The target is the flagellar protein FliJ from Chromatiales, a component of the machinery that exports flagellar building blocks. The site considered here spans two helices and their connecting loop, where aromatic and aliphatic side chains lie among charged ones.

Target sequence: MSEMLRSRRLEPIARVADHREQAAAQEFGRFQEVVATQELRLAELRAWWREYADGLEAQANRDCRALREGRLFLAQLTEAIEKQQNAVEHARRDLEAARARWVTSRMDHEALEKVVGRYQDEESREARRGEQREQDECAMRGRRSGP

Starting minibinder, 94 residues: GNEELREKIEEIREEVEEMVELLEKAVESGDPEELEKAKKEIDKWLNGNKKALMEISYLLVSIEDWDDDDEEVVDEAEELLVSIVILYLDLSNV

Folding the sequences together gives this model.
């Protein structure tokens, strides 16, 4: 009933799948950037903790009050590191979810592109057969109606 | 000594307060674009001042012969460093 080729009818659907894959890829890339930033902040807090802890250790005969105050800030850094570890874990879970959505969307798009390609190949072969029939028909008419 | 610590604190305290206020205003606005702009500015500021912030923490741990005059500057340094740690966390969670 439709005069439009099957590949032409599928192209809008394949275009939607392409758009969905592109959007999912961008989302995945955005989450990768978030994880990288969160991991950098964790590394910076850990480096700060280590430098500060080393400084406290090097002052073995210091005033009791100075050591107490130094350990209080070290505890603040330790708590901050724990909270940042949780933020990294949360961001990593979101990244893995985004990765899964991207993989699914890529598979869907690739499957549609393969179907479109198969239909295009079939349509090309049918078009060549139709042209051959017209050439044969034209040659037979010319012979019959040749003057 | 503690004179160097006091000097470092004076140099940076107002900027820390400005960054904290910047973030608070952006959060209260409820505007995602304003929040992102504020976070980028704070992140840039932290990166540009990382060495100075580490020096403050080093000077704090290096105080020798702590006396009553040092107590106030130590309290100020700790409050400042805690505010900075909170800024680090807020960039990740806000």
């Amino acid at each position: 009933m439709s005069e439009m080729l099957r590949s032409r009818r599928l192209e809008p659907i394949a275009r939607v799948a392409d758009h969905r894959e592109q959007a999912a890829a961008q989302e995945f890339g955005r989450f990768q950037e978030v994880v990288a930033t969160q991991e950098l902040r964790l590394a910076e807090l850990r480096a700060w903790w280590r430098e500060y802890a080393d400084g406290l250790e090097a002052q073995a005969n210091r005033d009791c009050r100075a050591l107490r105050e130094g350990r209080l800030f070290l505890a603040q850094l330790t708590e901050a590191i724990e909270k940042q570890q949780n933020a990294v874990e949360h961001a990593r879970r979101d990244l893995e979810a985004a990765r899964a959505r991207w993989v699914t969307s890529r598979m869907d798009h690739e499957a549609l592109e393969k179907v479109v390609g198969r239909y295009q190949d079939e349509e090309s072969r049918e078009a060549r057969r139709g042209e051959q029939r017209e050439q044969d028909e034209c040659a037979m008419r010319g012979r019959r109606s040749g003057p | 000594g503690n004179e160097e610590l006091r000097e470092k604190i004076e140099e940076i305290r107002e900027e820390v307060e400005e960054m904290v206020e910047l973030l608070e205003k952006a959060v209260e606005s409820g505007d995602p674009e304003e929040l992102e702009k504020a976070k980028k500015e704070i992140d840039k500021w932290l990166n540009g001042n990382k060495k100075a912030l580490m020096e403050i923490s080093y000077l704090l741990v290096s105080i020798e012969d702590w006396d009553d005059d040092d107590e106030e500057v130590v309290d100020e340094a700790e409050e400042l460093l805690v505010s900075i740690v909170i800024l680090y966390l807020d960039l990740s969670n806000v």

All structures and changes in binding described here come from computation, not measurement. Mutations are made in the binder, and each mutant is built on and compared with the parent sequence, the best design up to that point.

## Mutant 1: S57->A + E71->A

S57, in binder helix 2, hydrogen-bonds to target W48 and packs against W48 and Y52, while E71, in helix 3, forms a salt bridge with target R65. If tested, the double mutant should fall far behind the parent sequence. No reliable bound arrangement emerges. Alanine can make neither polar interaction, but the two losses cannot be weighed separately.

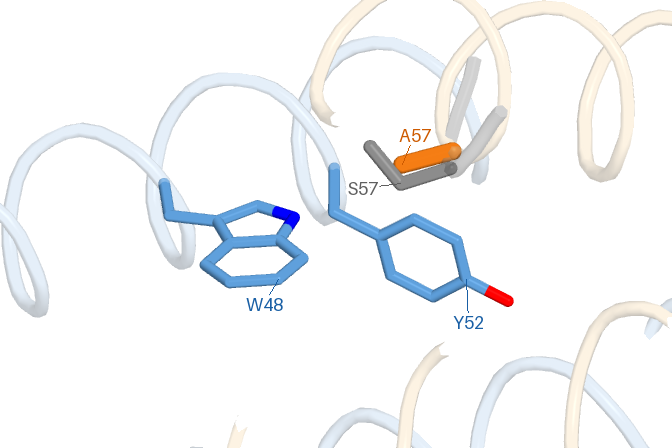
S57->A beside target W48 and Y52, with the old side chain gray, the new one orange and target residues blue. Here and below, any dashes link polar atoms that lie close in one sampled model; only those that persist from model to model count as bonds in the text.

## Mutant 2: N47->R

N47, in helix 2, only grazes target E44. The mutation is predicted to enhance affinity and is carried forward. Arginine forms a salt bridge with target E44 and rests against L40, suggesting that its charge and reach help. Meanwhile, binder K50 loses its own bridge to E44, and binder V74 and D75 lose contact with target E69, possibly easing repulsion in the case of D75.

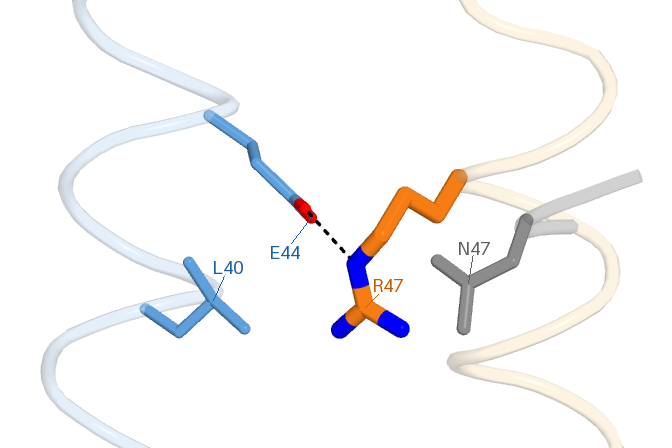
N47->R with target L40 and E44.

## Mutant 3: R47->P

Proline replaces the arginine that contacts target L40 and E44. This binder is expected to engage the target less tightly than the parent sequence does. P47 merely brushes E44, with no salt bridge, and its lack of a backbone amide hydrogen probably disturbs helix 2.

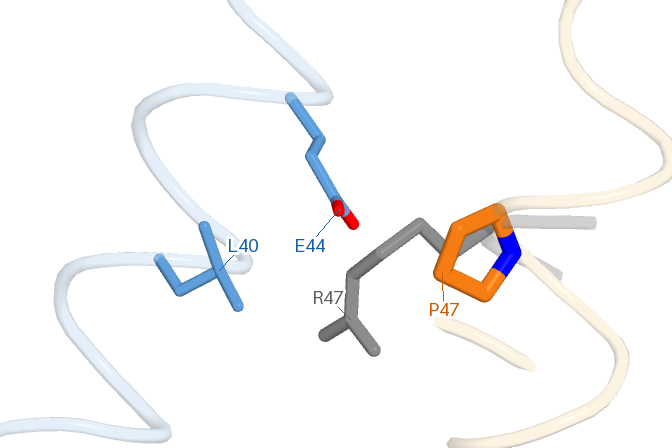
R47->P with target L40 and E44.

## Mutant 4: S57->F + V61->P + W66->F

In helix 2, S57 contacts target W48 and Y52, and V61 contacts target Y52 and L56. W66, in the following loop, lies against target R65 and E69. With these mutations, the modelled hold is far weaker. F57 retains Y52 but loses the W48 hydrogen bond, P61 shifts to target Q59, and F66 scarcely reaches target D63 and R65. Lost contacts and helix distortion may both contribute.

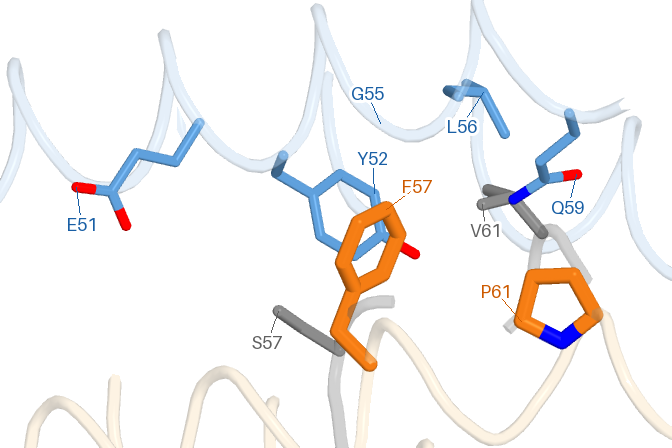
V61->P and S57->F near target Y52, L56 and Q59, with the old binder superposed on the new pose.

## Mutant 5: R47->N + E55->K

R47 contacts target L40 and E44, whereas E55, also in helix 2, has no consistent partner on the target. On testing, this mutant should come out about level with the parent sequence, which is retained. N47 loses the salt bridge, K55 makes no stable contact, and binder K50 now packs against target E44. Either K55 compensates indirectly or the arginine matters less than mutant 2 suggests.

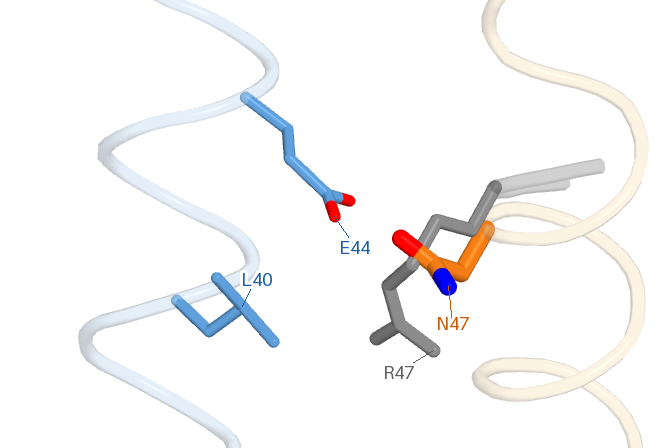
R47->N with target L40 and E44.

## Mutant 6: M54->E + L89->I + L91->Q

M54, in helix 2, lies against target W48 and E51. In helix 3, L89 meets target A80 and K83, and L91 meets target R41. The combination is predicted to lower affinity sharply, and the binder cannot be placed with confidence. Glutamate beside an aromatic ring and another acid is a plausible liability, although either leucine replacement could also be responsible.

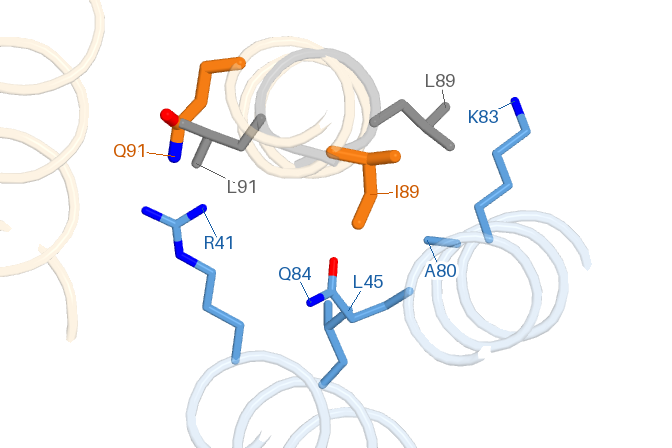
L89->I and L91->Q near target R41, A80 and K83.

## Mutant 7: S57->P

S57, which hydrogen-bonds to target W48 and touches Y52, here changes alone. The resulting binder is computed to engage the target far less tightly than the parent sequence. Proline keeps the Y52 contact but not the hydrogen bond, and binder R47 leaves target L40. Both the missing hydroxyl and strain in helix 2 are likely causes.

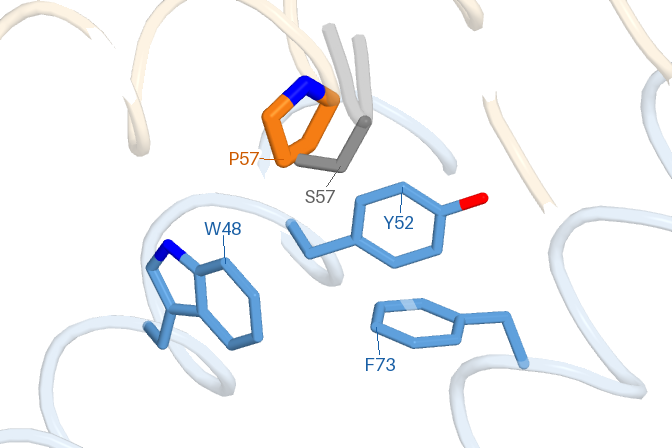
S57->P with target W48, Y52 and F73.

## Mutant 8: V61->S + E64->V + E78->F

V61 packs against target Y52 and L56, loop residue E64 grazes target D63, and E78, in helix 3, sits near the like-charged target E69. With these mutations, the binder is predicted to hold more firmly, and all three are kept.

S61 contacts target Y52 and G55 and makes a backbone hydrogen bond with R62, while V64 meets target Q59. F78 covers target E69, G70 and F73, and binder V82 also reaches F73. Exchanging charge repulsion for aromatic packing is an attractive explanation, but no mutant isolates it.

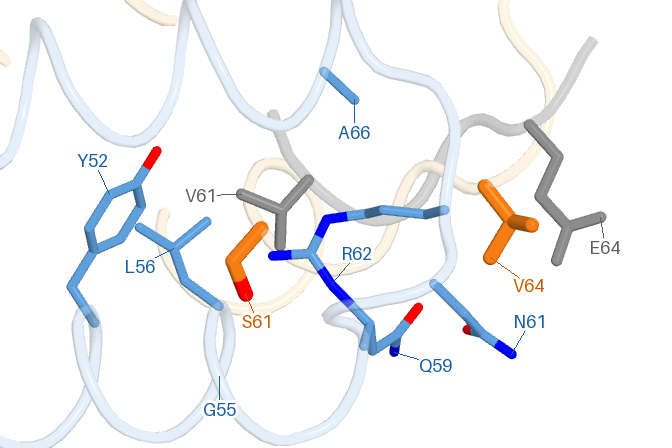
V61->S and E64->V near target Y52, G55, Q59 and R62.

## Mutant 9: L89->Y

L89, late in helix 3, rests on target A80 and K83. If tested, the tyrosine mutant should trail the parent sequence by a wide margin. Y89 keeps only K83, and binder V82, Y88 and L91 each lose an interaction. The ring is probably too bulky for the space over A80 and displaces the helix.

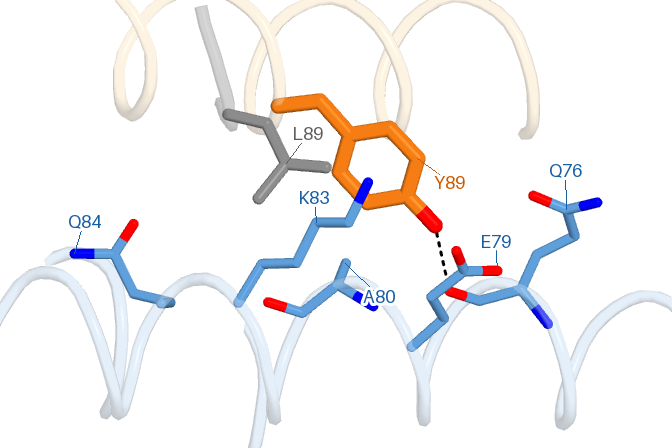
L89->Y among target Q76, E79, A80, K83 and Q84.

## Mutant 10: L81->A

L81, midway along helix 3, touches both W48 and F73 of the target. Its truncation is predicted to be strongly affinity-lowering. No well-defined complex results, presumably because a methyl group cannot fill the hydrophobic space between the two rings.

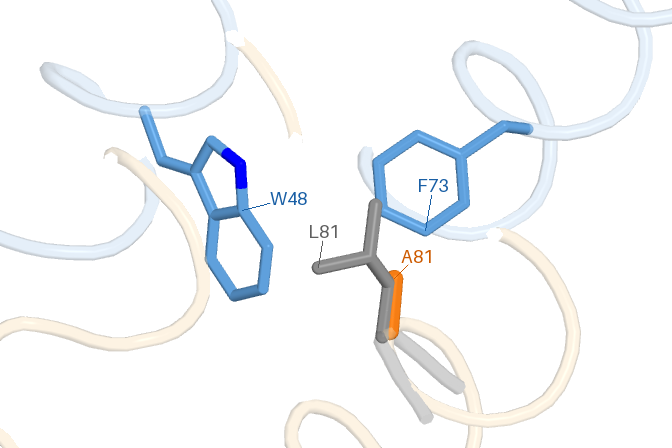
L81->A with target W48 and F73, the mutant superposed on the earlier design's pose.

## Mutant 11: D43->N + R47->E + F78->W

D43, in helix 2, forms a salt bridge with target R41. R47 by now only skims target L40 and E44, and F78 lies on target E69, G70 and F73. The triple mutant is expected to bind far less tightly than the parent sequence. Its placement is uncertain, so the cause is open: a lost salt bridge, repulsion from target E44 and an oversized ring are all possible.

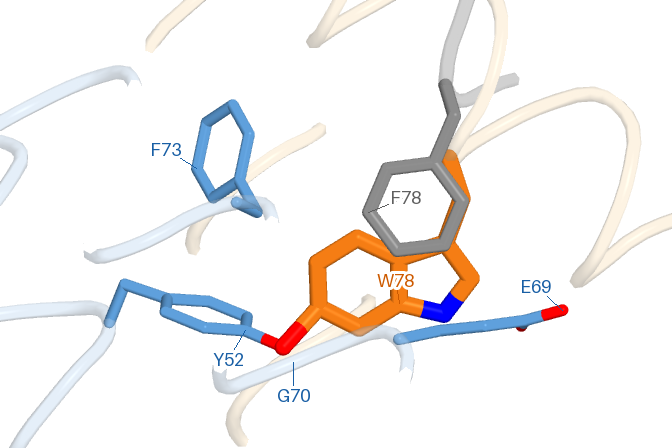
F78->W with target Y52, E69, G70 and F73.

## Mutant 12: I86->Q

I86, in helix 3, makes no lasting contact with the target. With glutamine here, the predicted hold is firmer, and the mutant becomes the parent sequence. Q86 has no regular target partner either, so the contacts do not explain the gain.

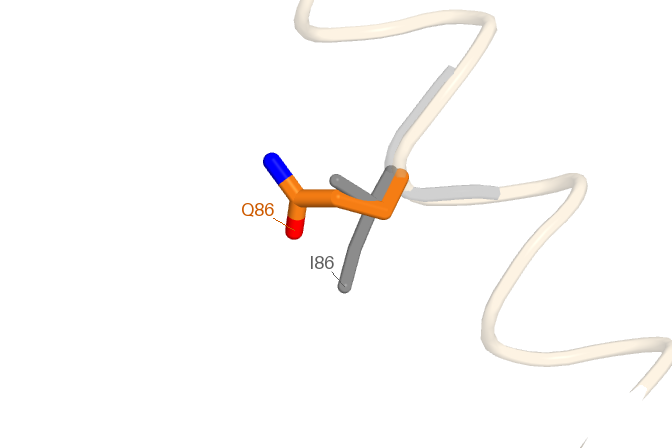
I86->Q, with no target residue near enough to be drawn.

## Mutant 13: Y88->N

Y88, in helix 3, packs against target R41, E44 and L45 and hydrogen-bonds to E44. In a test, this mutant should finish behind the parent sequence. N88 reaches only L45, suggesting that the short amide cannot replace tyrosine's broad ring and distal hydroxyl.

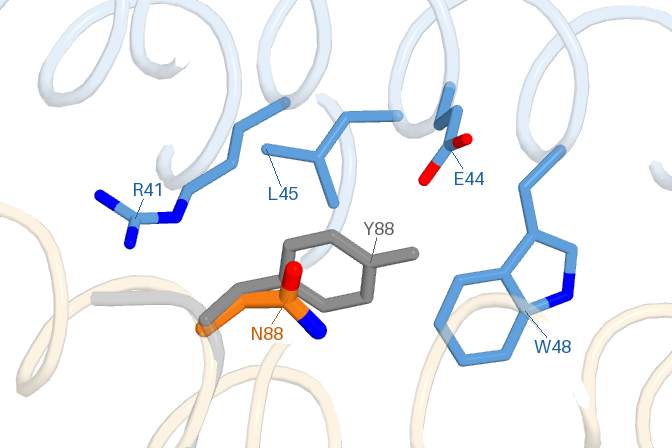
Y88->N with target R41, E44, L45 and W48.

## Mutant 14: L91->Y

L91, near the end of helix 3, leans on target R41. The mutation is computed to reduce affinity greatly. Y91 still touches R41, but binder W66, V82 and Y88 lose their packing against target E69, F73 and E44, respectively. Accommodating the larger ring may shift the whole binder.

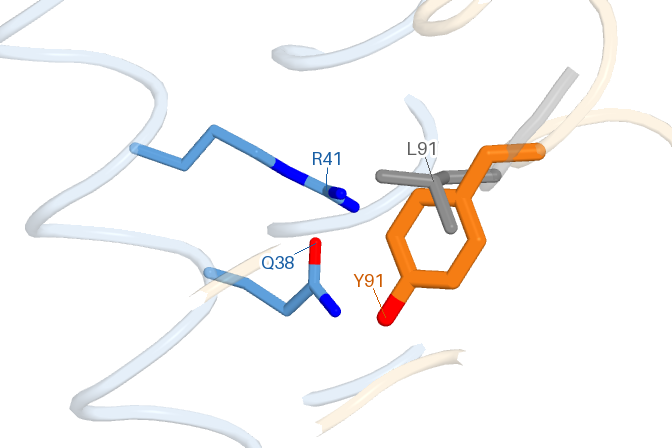
L91->Y near target Q38 and R41, with the old binder superposed on the new pose.

## Mutant 15: E71->L + Y88->F

E71 pairs with target R65, and Y88 hydrogen-bonds to target E44 while packing on R41, E44 and L45. The binder bearing both mutations is predicted to engage much less tightly than the parent sequence. L71 touches R65 without a salt bridge, and F88 contacts target R41, L45 and W48 but not E44. Packing apparently cannot replace the two polar interactions, though their individual importance is unresolved.

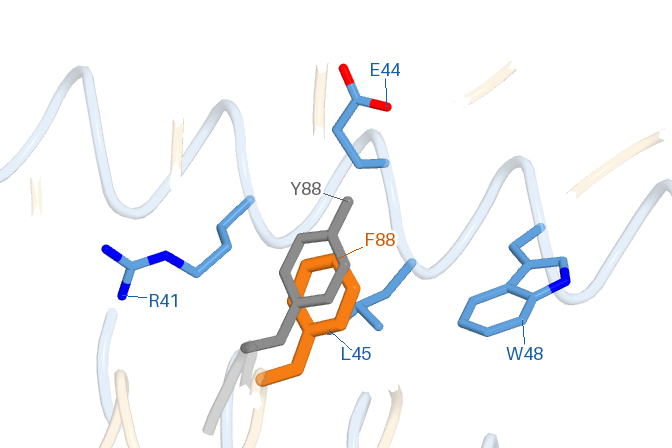
Y88->F with target R41, E44, L45 and W48.

## Mutant 16: I84->V + L91->V

In helix 3, I84 contacts target W48 and L91 contacts target R41. With both valines, the binder is expected to hold the target more firmly, and both are adopted. Each keeps its partner, while binder S57 gains packing against target W48 and binder M54 leaves target E51. Smaller side chains may let the helices settle more closely, but neither mutation can be credited alone.

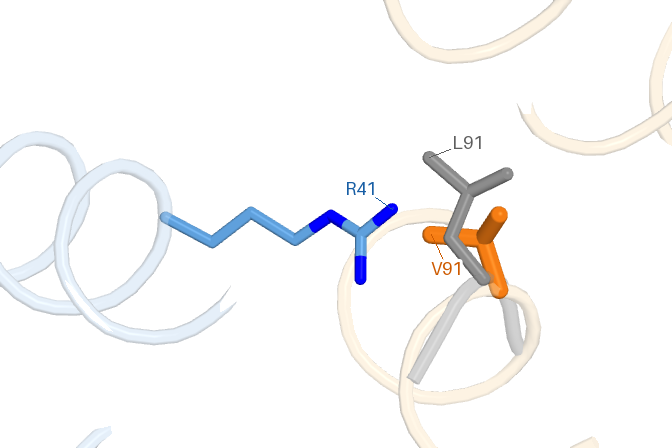
L91->V beside target R41.

## The resulting design and its interface

Mutant 16 is the best design overall and is predicted to bind far better than the starting one. It carries N47->R + V61->S + E64->V + E78->F + I84->V + I86->Q + L91->V.

Final sequence: GNEELREKIEEIREEVEEMVELLEKAVESGDPEELEKAKKEIDKWLRGNKKALMEISYLLSSIVDWDDDDEEVVDEAFELLVSVVQLYLDVSNV

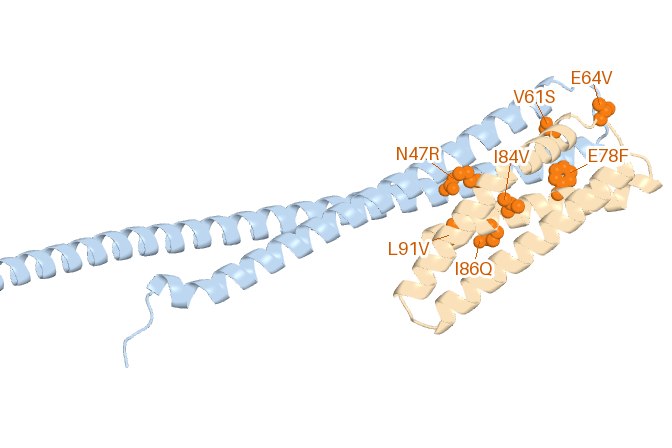
The final complex, with the target pale blue, the binder pale orange and side chains that differ from the start as orange spheres.

The predictions favor a hydrophobic core over target W48 and F73, supplied by binder M54, F78, L81, V82, V84 and V85, with more than a methyl group at position 81. Further along helix 3, they favor modest aliphatic side chains: leucine at 89, against target A80 and K83, and valine or leucine at 91, against target R41.

Around this core, the preferred designs keep serine at 57 for its hydrogen bond to target W48 and tyrosine at 88 for packing and bonding to target E44. They also retain acids at 43 and 71 opposite target R41 and R65, and S61, V64 and W66 in and around the target's loop region, although these positions change only in combinations. Arginine at 47 is favored when introduced but is not a firm contact in the final interface.

The predictions disfavor proline in helix 2, tyrosine at 89 or 91, truncation at 81 or 88, and combinations that strip away the hydrogen bonds and salt bridges of binder positions 43, 57, 71 and 88.